# An antibody Fv against a DUF3126 domain

The binder covers a helical stretch of the target, the loop that follows it and part of a second loop. The target is a DUF3126 domain-containing protein from Alphaproteobacteria. All structures here are models, and the effects on binding are computed estimates with no experimental test.

Target: MTPTEIEKLQRFLRQTFGNHGITLARRPEATDSAEFQINGETFGAVYKDEDEGELSYNVQMTVLSEDLD

Starting Fv: VH: QVQLQQSGTELKKPGASVKISCKATGYDITHHELEWIKQRPGHGLEWIGEIVAGFNKTNYNENFKGKATFTANTSSNTVYMQLSSLTSEDSAVYYCARIDQFPILDYWGQGTLVTVSA VL: DIVMTQSQKFMSTSVGDRVSVTCKASQNIYNILAWYQEKPGQSPKTLIYSASNRYSGVPDRFTGSASGTDFTLTITNVQSEDLAEYFCQQSLMIESTFGGGTKLEIK

Heavy- and light-chain residues carry the prefixes H: and L:, and target residues carry none. Numbering is sequential along each chain. The heavy chain mainly meets the helix around Arg11 and Gln15, while the light chain mainly meets Gly18, His20 and Asn39 in the loops. Each mutant is built on and compared with the incumbent, the best design so far.

## Arg11 and its surroundings

The first mutant has tyrosine in place of H:Thr30, which grazes Arg11, and alanine in place of H:Glu33, which lies against Arg11 and hydrogen-bonds to Gln15. It comes out far behind in the prediction. No reliable binding mode emerges, although removing an acid beside arginine is a plausible cause.

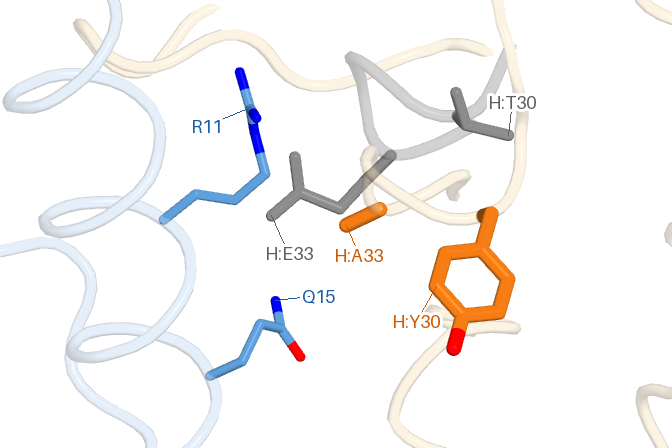
Alanine replaces H:Glu33 and tyrosine replaces H:Thr30 near Arg11 and Gln15, with old side chains gray, new ones orange and target residues blue. Here and below, any dashes link polar atoms that lie close in one sampled model; only those that persist from model to model count as bonds in the text.

Next come isoleucine in place of H:Val52, which rests on Gln15, and aspartate in place of L:Ser91, whose backbone hydrogen-bonds to His20. The predicted effect is strongly negative. The model cannot place this Fv with confidence, leaving the cause open.

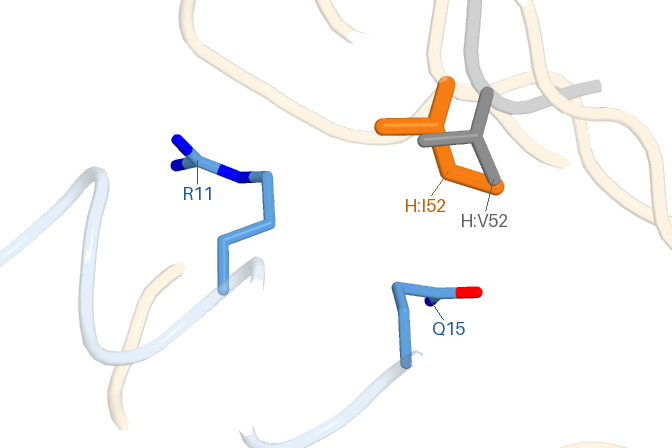
Isoleucine in place of H:Val52, with Arg11 and Gln15.

Another mutant carries aspartate in place of H:His31, whose backbone bonds to Arg11, and leucine in place of H:Thr58, which has no lasting target contact. It is predicted to bind better and becomes the incumbent. Contacts at both positions are unchanged and do not explain the gain. Added negative charge near Arg11 may help, but neither mutation is tested alone.

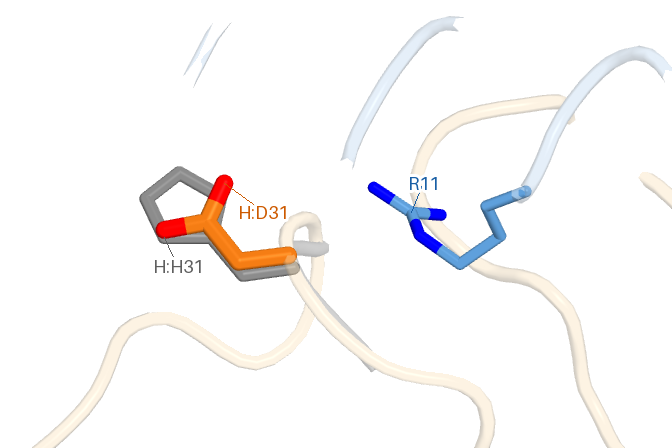
Aspartate in place of H:His31, with Arg11.

## Gln15 and the neighboring contacts

Glutamine in place of L:Ile32, which brushes His20 and Gly21, is paired with tyrosine in place of L:Ile94, which lies against Gln15 and Gly18. The pair is predicted to diminish binding sharply. Without a dependable model of the complex, a poor fit of the ring is only a guess.

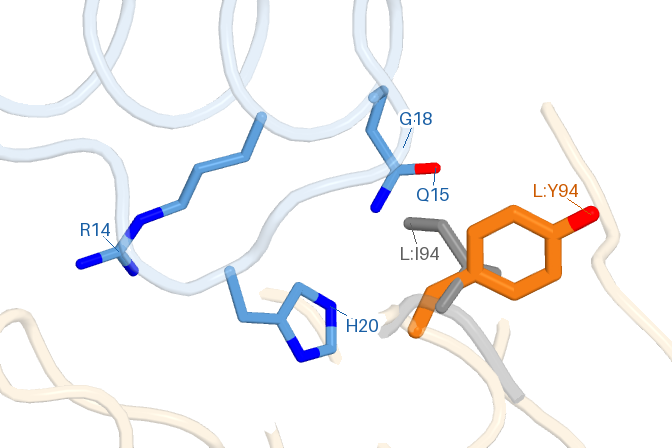
Tyrosine in place of L:Ile94, with Arg14, Gln15, Gly18 and His20.

Serine in place of H:Asn59, a hydrogen-bond partner of Gln15, accompanies asparagine in place of L:Ile94, again altering the contact with Gln15 and Gly18. This mutant is predicted to bind much worse. The serine has no steady contact, and the asparagine keeps only Gly18. Losing hold of Gln15 probably outweighs a new bond from the H:Gln101 backbone to Gln10.

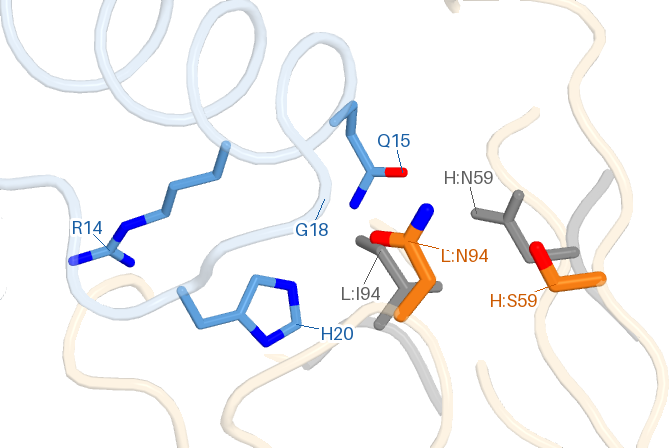
Asparagine in place of L:Ile94 and serine in place of H:Asn59, with Arg14, Gln15, Gly18 and His20.

Arginine in place of H:Glu33, the partner of Arg11 and Gln15, comes with leucine in place of H:Pro103, which leans on His20. The combination is predicted to be highly deleterious. Its position on the target is unresolved, but repulsion from Arg11 or loss of proline's rigidity could contribute.

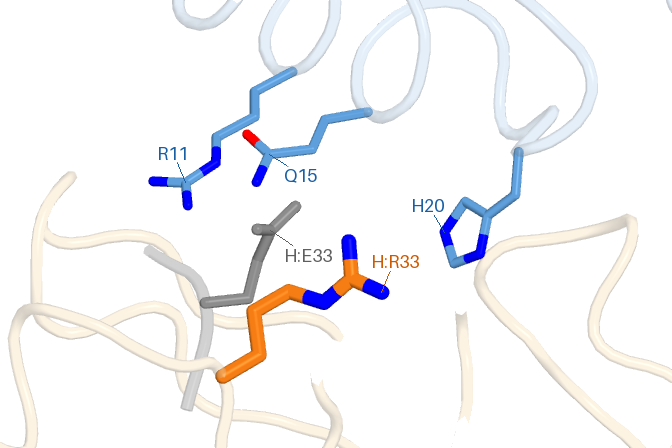
Arginine in place of H:Glu33, with Arg11, Gln15 and His20.

The next mutations are threonine in place of H:Val52, against Gln15, and histidine in place of L:Tyr30, against Asn39. The mutant comes out behind in the prediction. Both contacts persist, the threonine adds a hydrogen bond to Gln15, and the H:Gln101 backbone bonds to Gln10. However, H:Lys57 loses its bond to the Gln15 side chain, so the new hydroxyl may merely displace an existing partner.

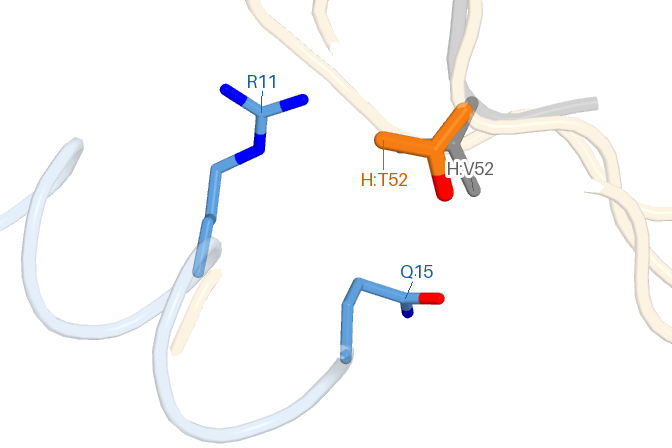
Threonine in place of H:Val52, with Arg11 and Gln15.

## Along the helix

In the incumbent, H:Phe55 covers Lys8, Arg11 and Phe12, while H:Gln101 touches and hydrogen-bonds to Glu7. With isoleucine in place of H:Phe55 and leucine in place of H:Gln101, the predicted effect is negative. The isoleucine contacts Gln15 instead, and the H:Lys57 bond to that side chain disappears. The leucine keeps a backbone bond to Arg14 and still touches Glu7, but cannot hydrogen-bond to it. Lost aromatic packing and lost polar bonds may both matter.

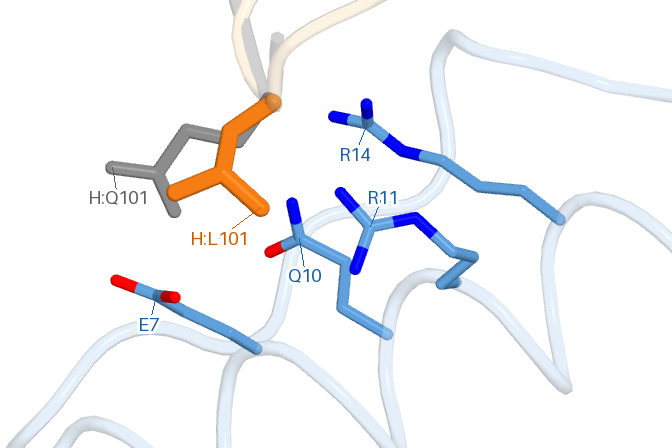
Leucine in place of H:Gln101, with Glu7, Gln10, Arg11 and Arg14.

Glycine in place of H:Glu33, beside Arg11 and Gln15, is combined with aspartate in place of L:Ser91, backbone-bonded to His20. Predicted binding is far worse. The aspartate adds a bond to His20, but the glycine scarcely reaches Arg11, and both it and H:Lys57 lack bonds to the Gln15 side chain. The gain in the loop apparently cannot offset the losses on the helix.

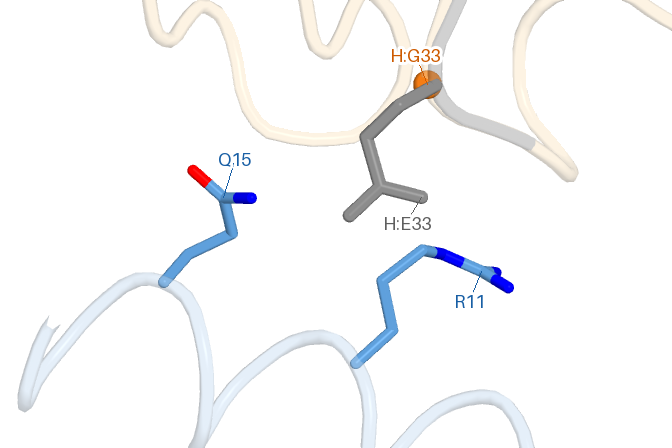
Glycine in place of H:Glu33, with Arg11 and Gln15.

A further mutant has tyrosine in place of H:His32, which skims Arg11, and isoleucine in place of H:Glu33, which meets Arg11 and Gln15. It falls far behind in the prediction and yields no trustworthy complex. Every replacement of H:Glu33 removes its negative charge and fares badly, suggesting that the acid matters, though a second mutation is always present.

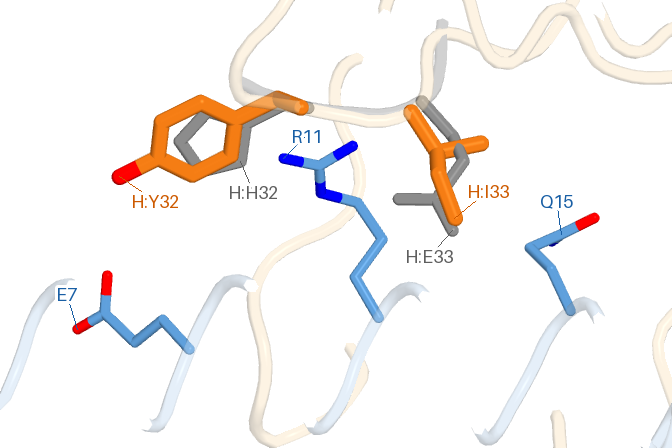
Isoleucine in place of H:Glu33 and tyrosine in place of H:His32, with Glu7, Arg11 and Gln15.

## The His20 loop and the edges of the site

Leucine in place of H:Gly54, which makes no steady contact, joins tyrosine in place of L:Leu92, which bonds backbone to backbone with His20. The pair is predicted to boost binding, and this mutant becomes the incumbent. The leucine lies against Lys8 and Arg11, whose long side chains offer nonpolar surface. The tyrosine keeps the backbone bond, spreads over Asn19, Gly21 and Asn39, and hydrogen-bonds to Asn39. Nearby, L:Ile32 settles against His20 and L:Ile94 gains a backbone bond to Gly18.

The broader coverage probably explains the gain, though the credit cannot be divided. It comes even as H:Glu33 loses its packing against Arg11 and its bond to Gln15, and H:Gln101 its packing against Glu7.

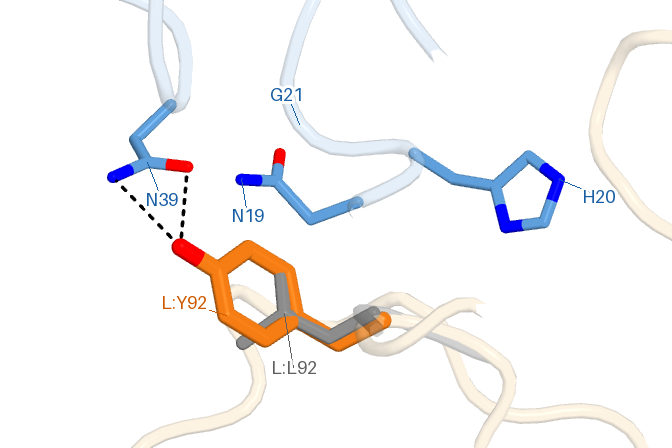
Tyrosine in place of L:Leu92, with Asn19, His20, Gly21 and Asn39.

Methionine in place of H:Leu34, which has no regular target contact, comes with threonine in place of L:Met93, which lightly touches Gly18, Asn19 and His20. The change is predicted to be neutral, and the incumbent stays. Both positions remain marginal. Elsewhere, L:Ile32 loses its His20 packing, L:Ile94 trades its Gly18 bond for contact with Gln15, and H:Asp100 nears the like-charged Glu7, with little apparent net effect.

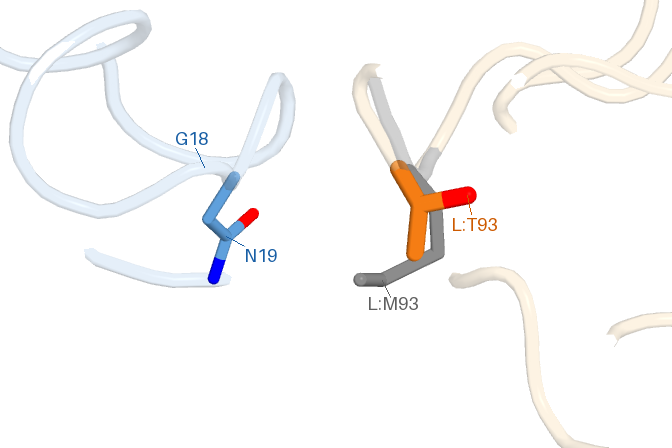
Threonine in place of L:Met93, with Gly18 and Asn19.

Threonine in place of L:Met93, at the loop's edge, appears again with serine in place of H:Asp28, which lacks a steady contact. Predicted binding is about the same, so neither is kept. L:Ile94 again loses its Gly18 bond but takes over His20 packing from L:Ile32. The mutated side chains themselves seem to contribute little.

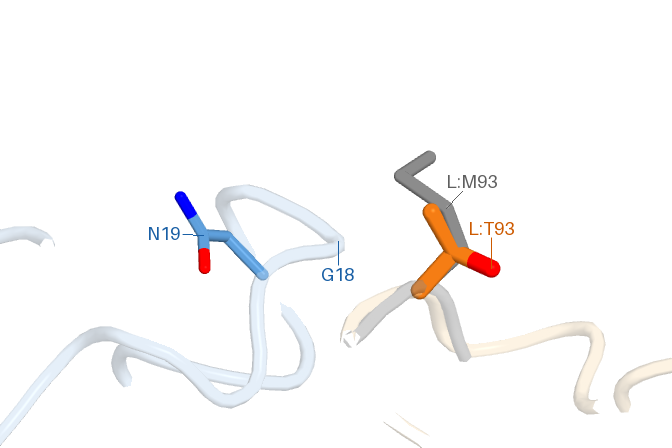
Threonine in place of L:Met93 in this second pairing, with Gly18 and Asn19.

Asparagine in place of H:His32, at the fringe of Arg11, accompanies glutamine in place of H:Phe55, which covers Arg11 and Phe12. The mutant is predicted to bind worse. The asparagine stays peripheral, while the glutamine touches Phe12 and bonds to its backbone but leaves Arg11. H:Leu54 also loses Lys8 and Arg11. This lost packing likely outweighs the restored contacts of H:Glu33 with Gln15 and H:Gln101 with Glu7.

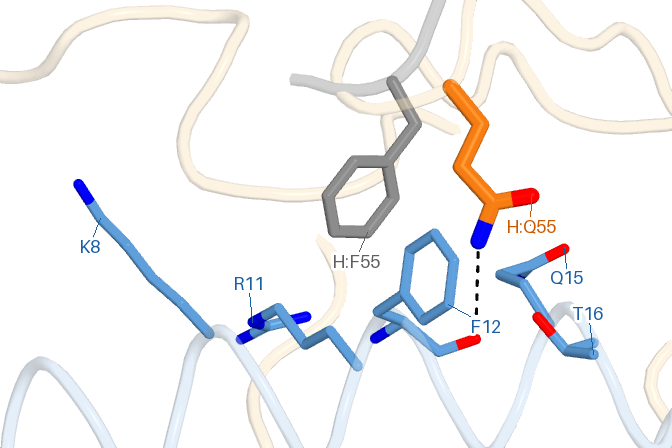
Glutamine in place of H:Phe55, with Lys8, Arg11, Phe12, Gln15 and Thr16.

Aspartate in place of L:Ile32, which rests on His20, is paired with histidine in place of L:Ser91, whose backbone bonds to His20. The predicted effect is strongly negative. The backbone bond survives, but the aspartate only grazes His20 and Gly21, and L:Tyr92 loses Gly21 and Asn39. Added charge or bulk probably disturbs the fit around the loop.

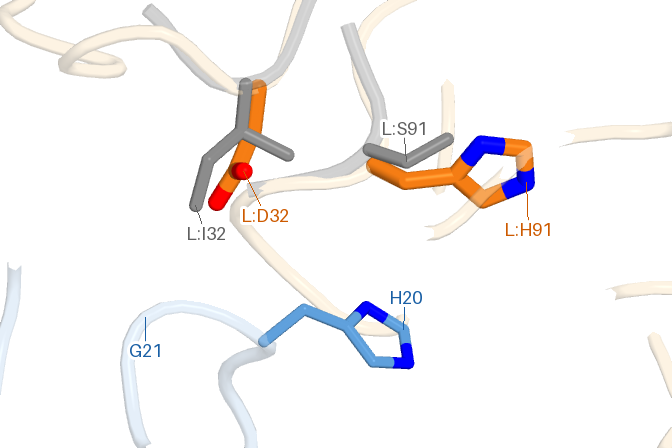
Aspartate in place of L:Ile32 and histidine in place of L:Ser91, with His20 and Gly21.

## The whole interface

The best design carries H:Asp31, H:Leu54, H:Leu58 and L:Tyr92. It is predicted to bind far better than the starting Fv, with moderate confidence in the modeled interface.

Final Fv: VH: QVQLQQSGTELKKPGASVKISCKATGYDITDHELEWIKQRPGHGLEWIGEIVALFNKLNYNENFKGKATFTANTSSNTVYMQLSSLTSEDSAVYYCARIDQFPILDYWGQGTLVTVSA VL: DIVMTQSQKFMSTSVGDRVSVTCKASQNIYNILAWYQEKPGQSPKTLIYSASNRYSGVPDRFTGSASGTDFTLTITNVQSEDLAEYFCQQSYMIESTFGGGTKLEIK

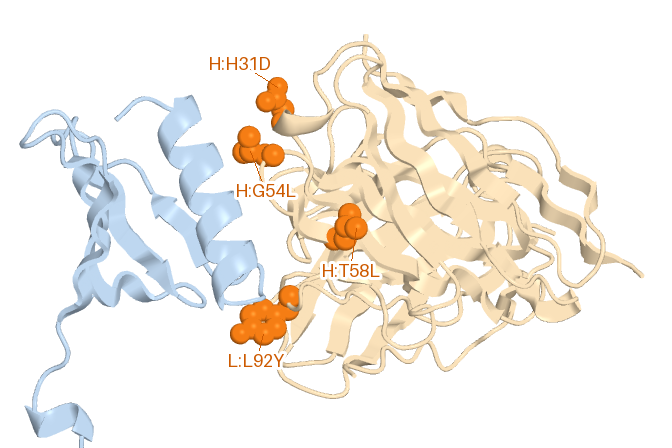
The final complex, with the target pale blue, the binder pale orange and the side chains that differ from the start as orange spheres.

Because all mutations come in pairs, preferences at single positions are inferences. On the helix, the predictions favor an acid at H:Glu33, which forms a salt bridge with Arg11 in the final model, and perhaps another at H:Asp31. They favor nonpolar H:Leu54 and aromatic H:Phe55 over Lys8, Arg11 and Phe12. Gln15 is best served by compact H:Val52 and hydrogen bonds from H:Glu50, H:Lys57 and H:Asn59.

In the loops, the predictions favor a small side chain at L:Ser91, nonpolar L:Ile32 and H:Pro103 against His20, L:Ile94 against Gly18, and an aromatic hydrogen-bonder, L:Tyr92, reaching Asn39. They argue against removing the acid at H:Glu33, giving up the H:Phe55 ring, placing charge or bulk beside His20, and adding a hydrogen bond at the expense of established contacts.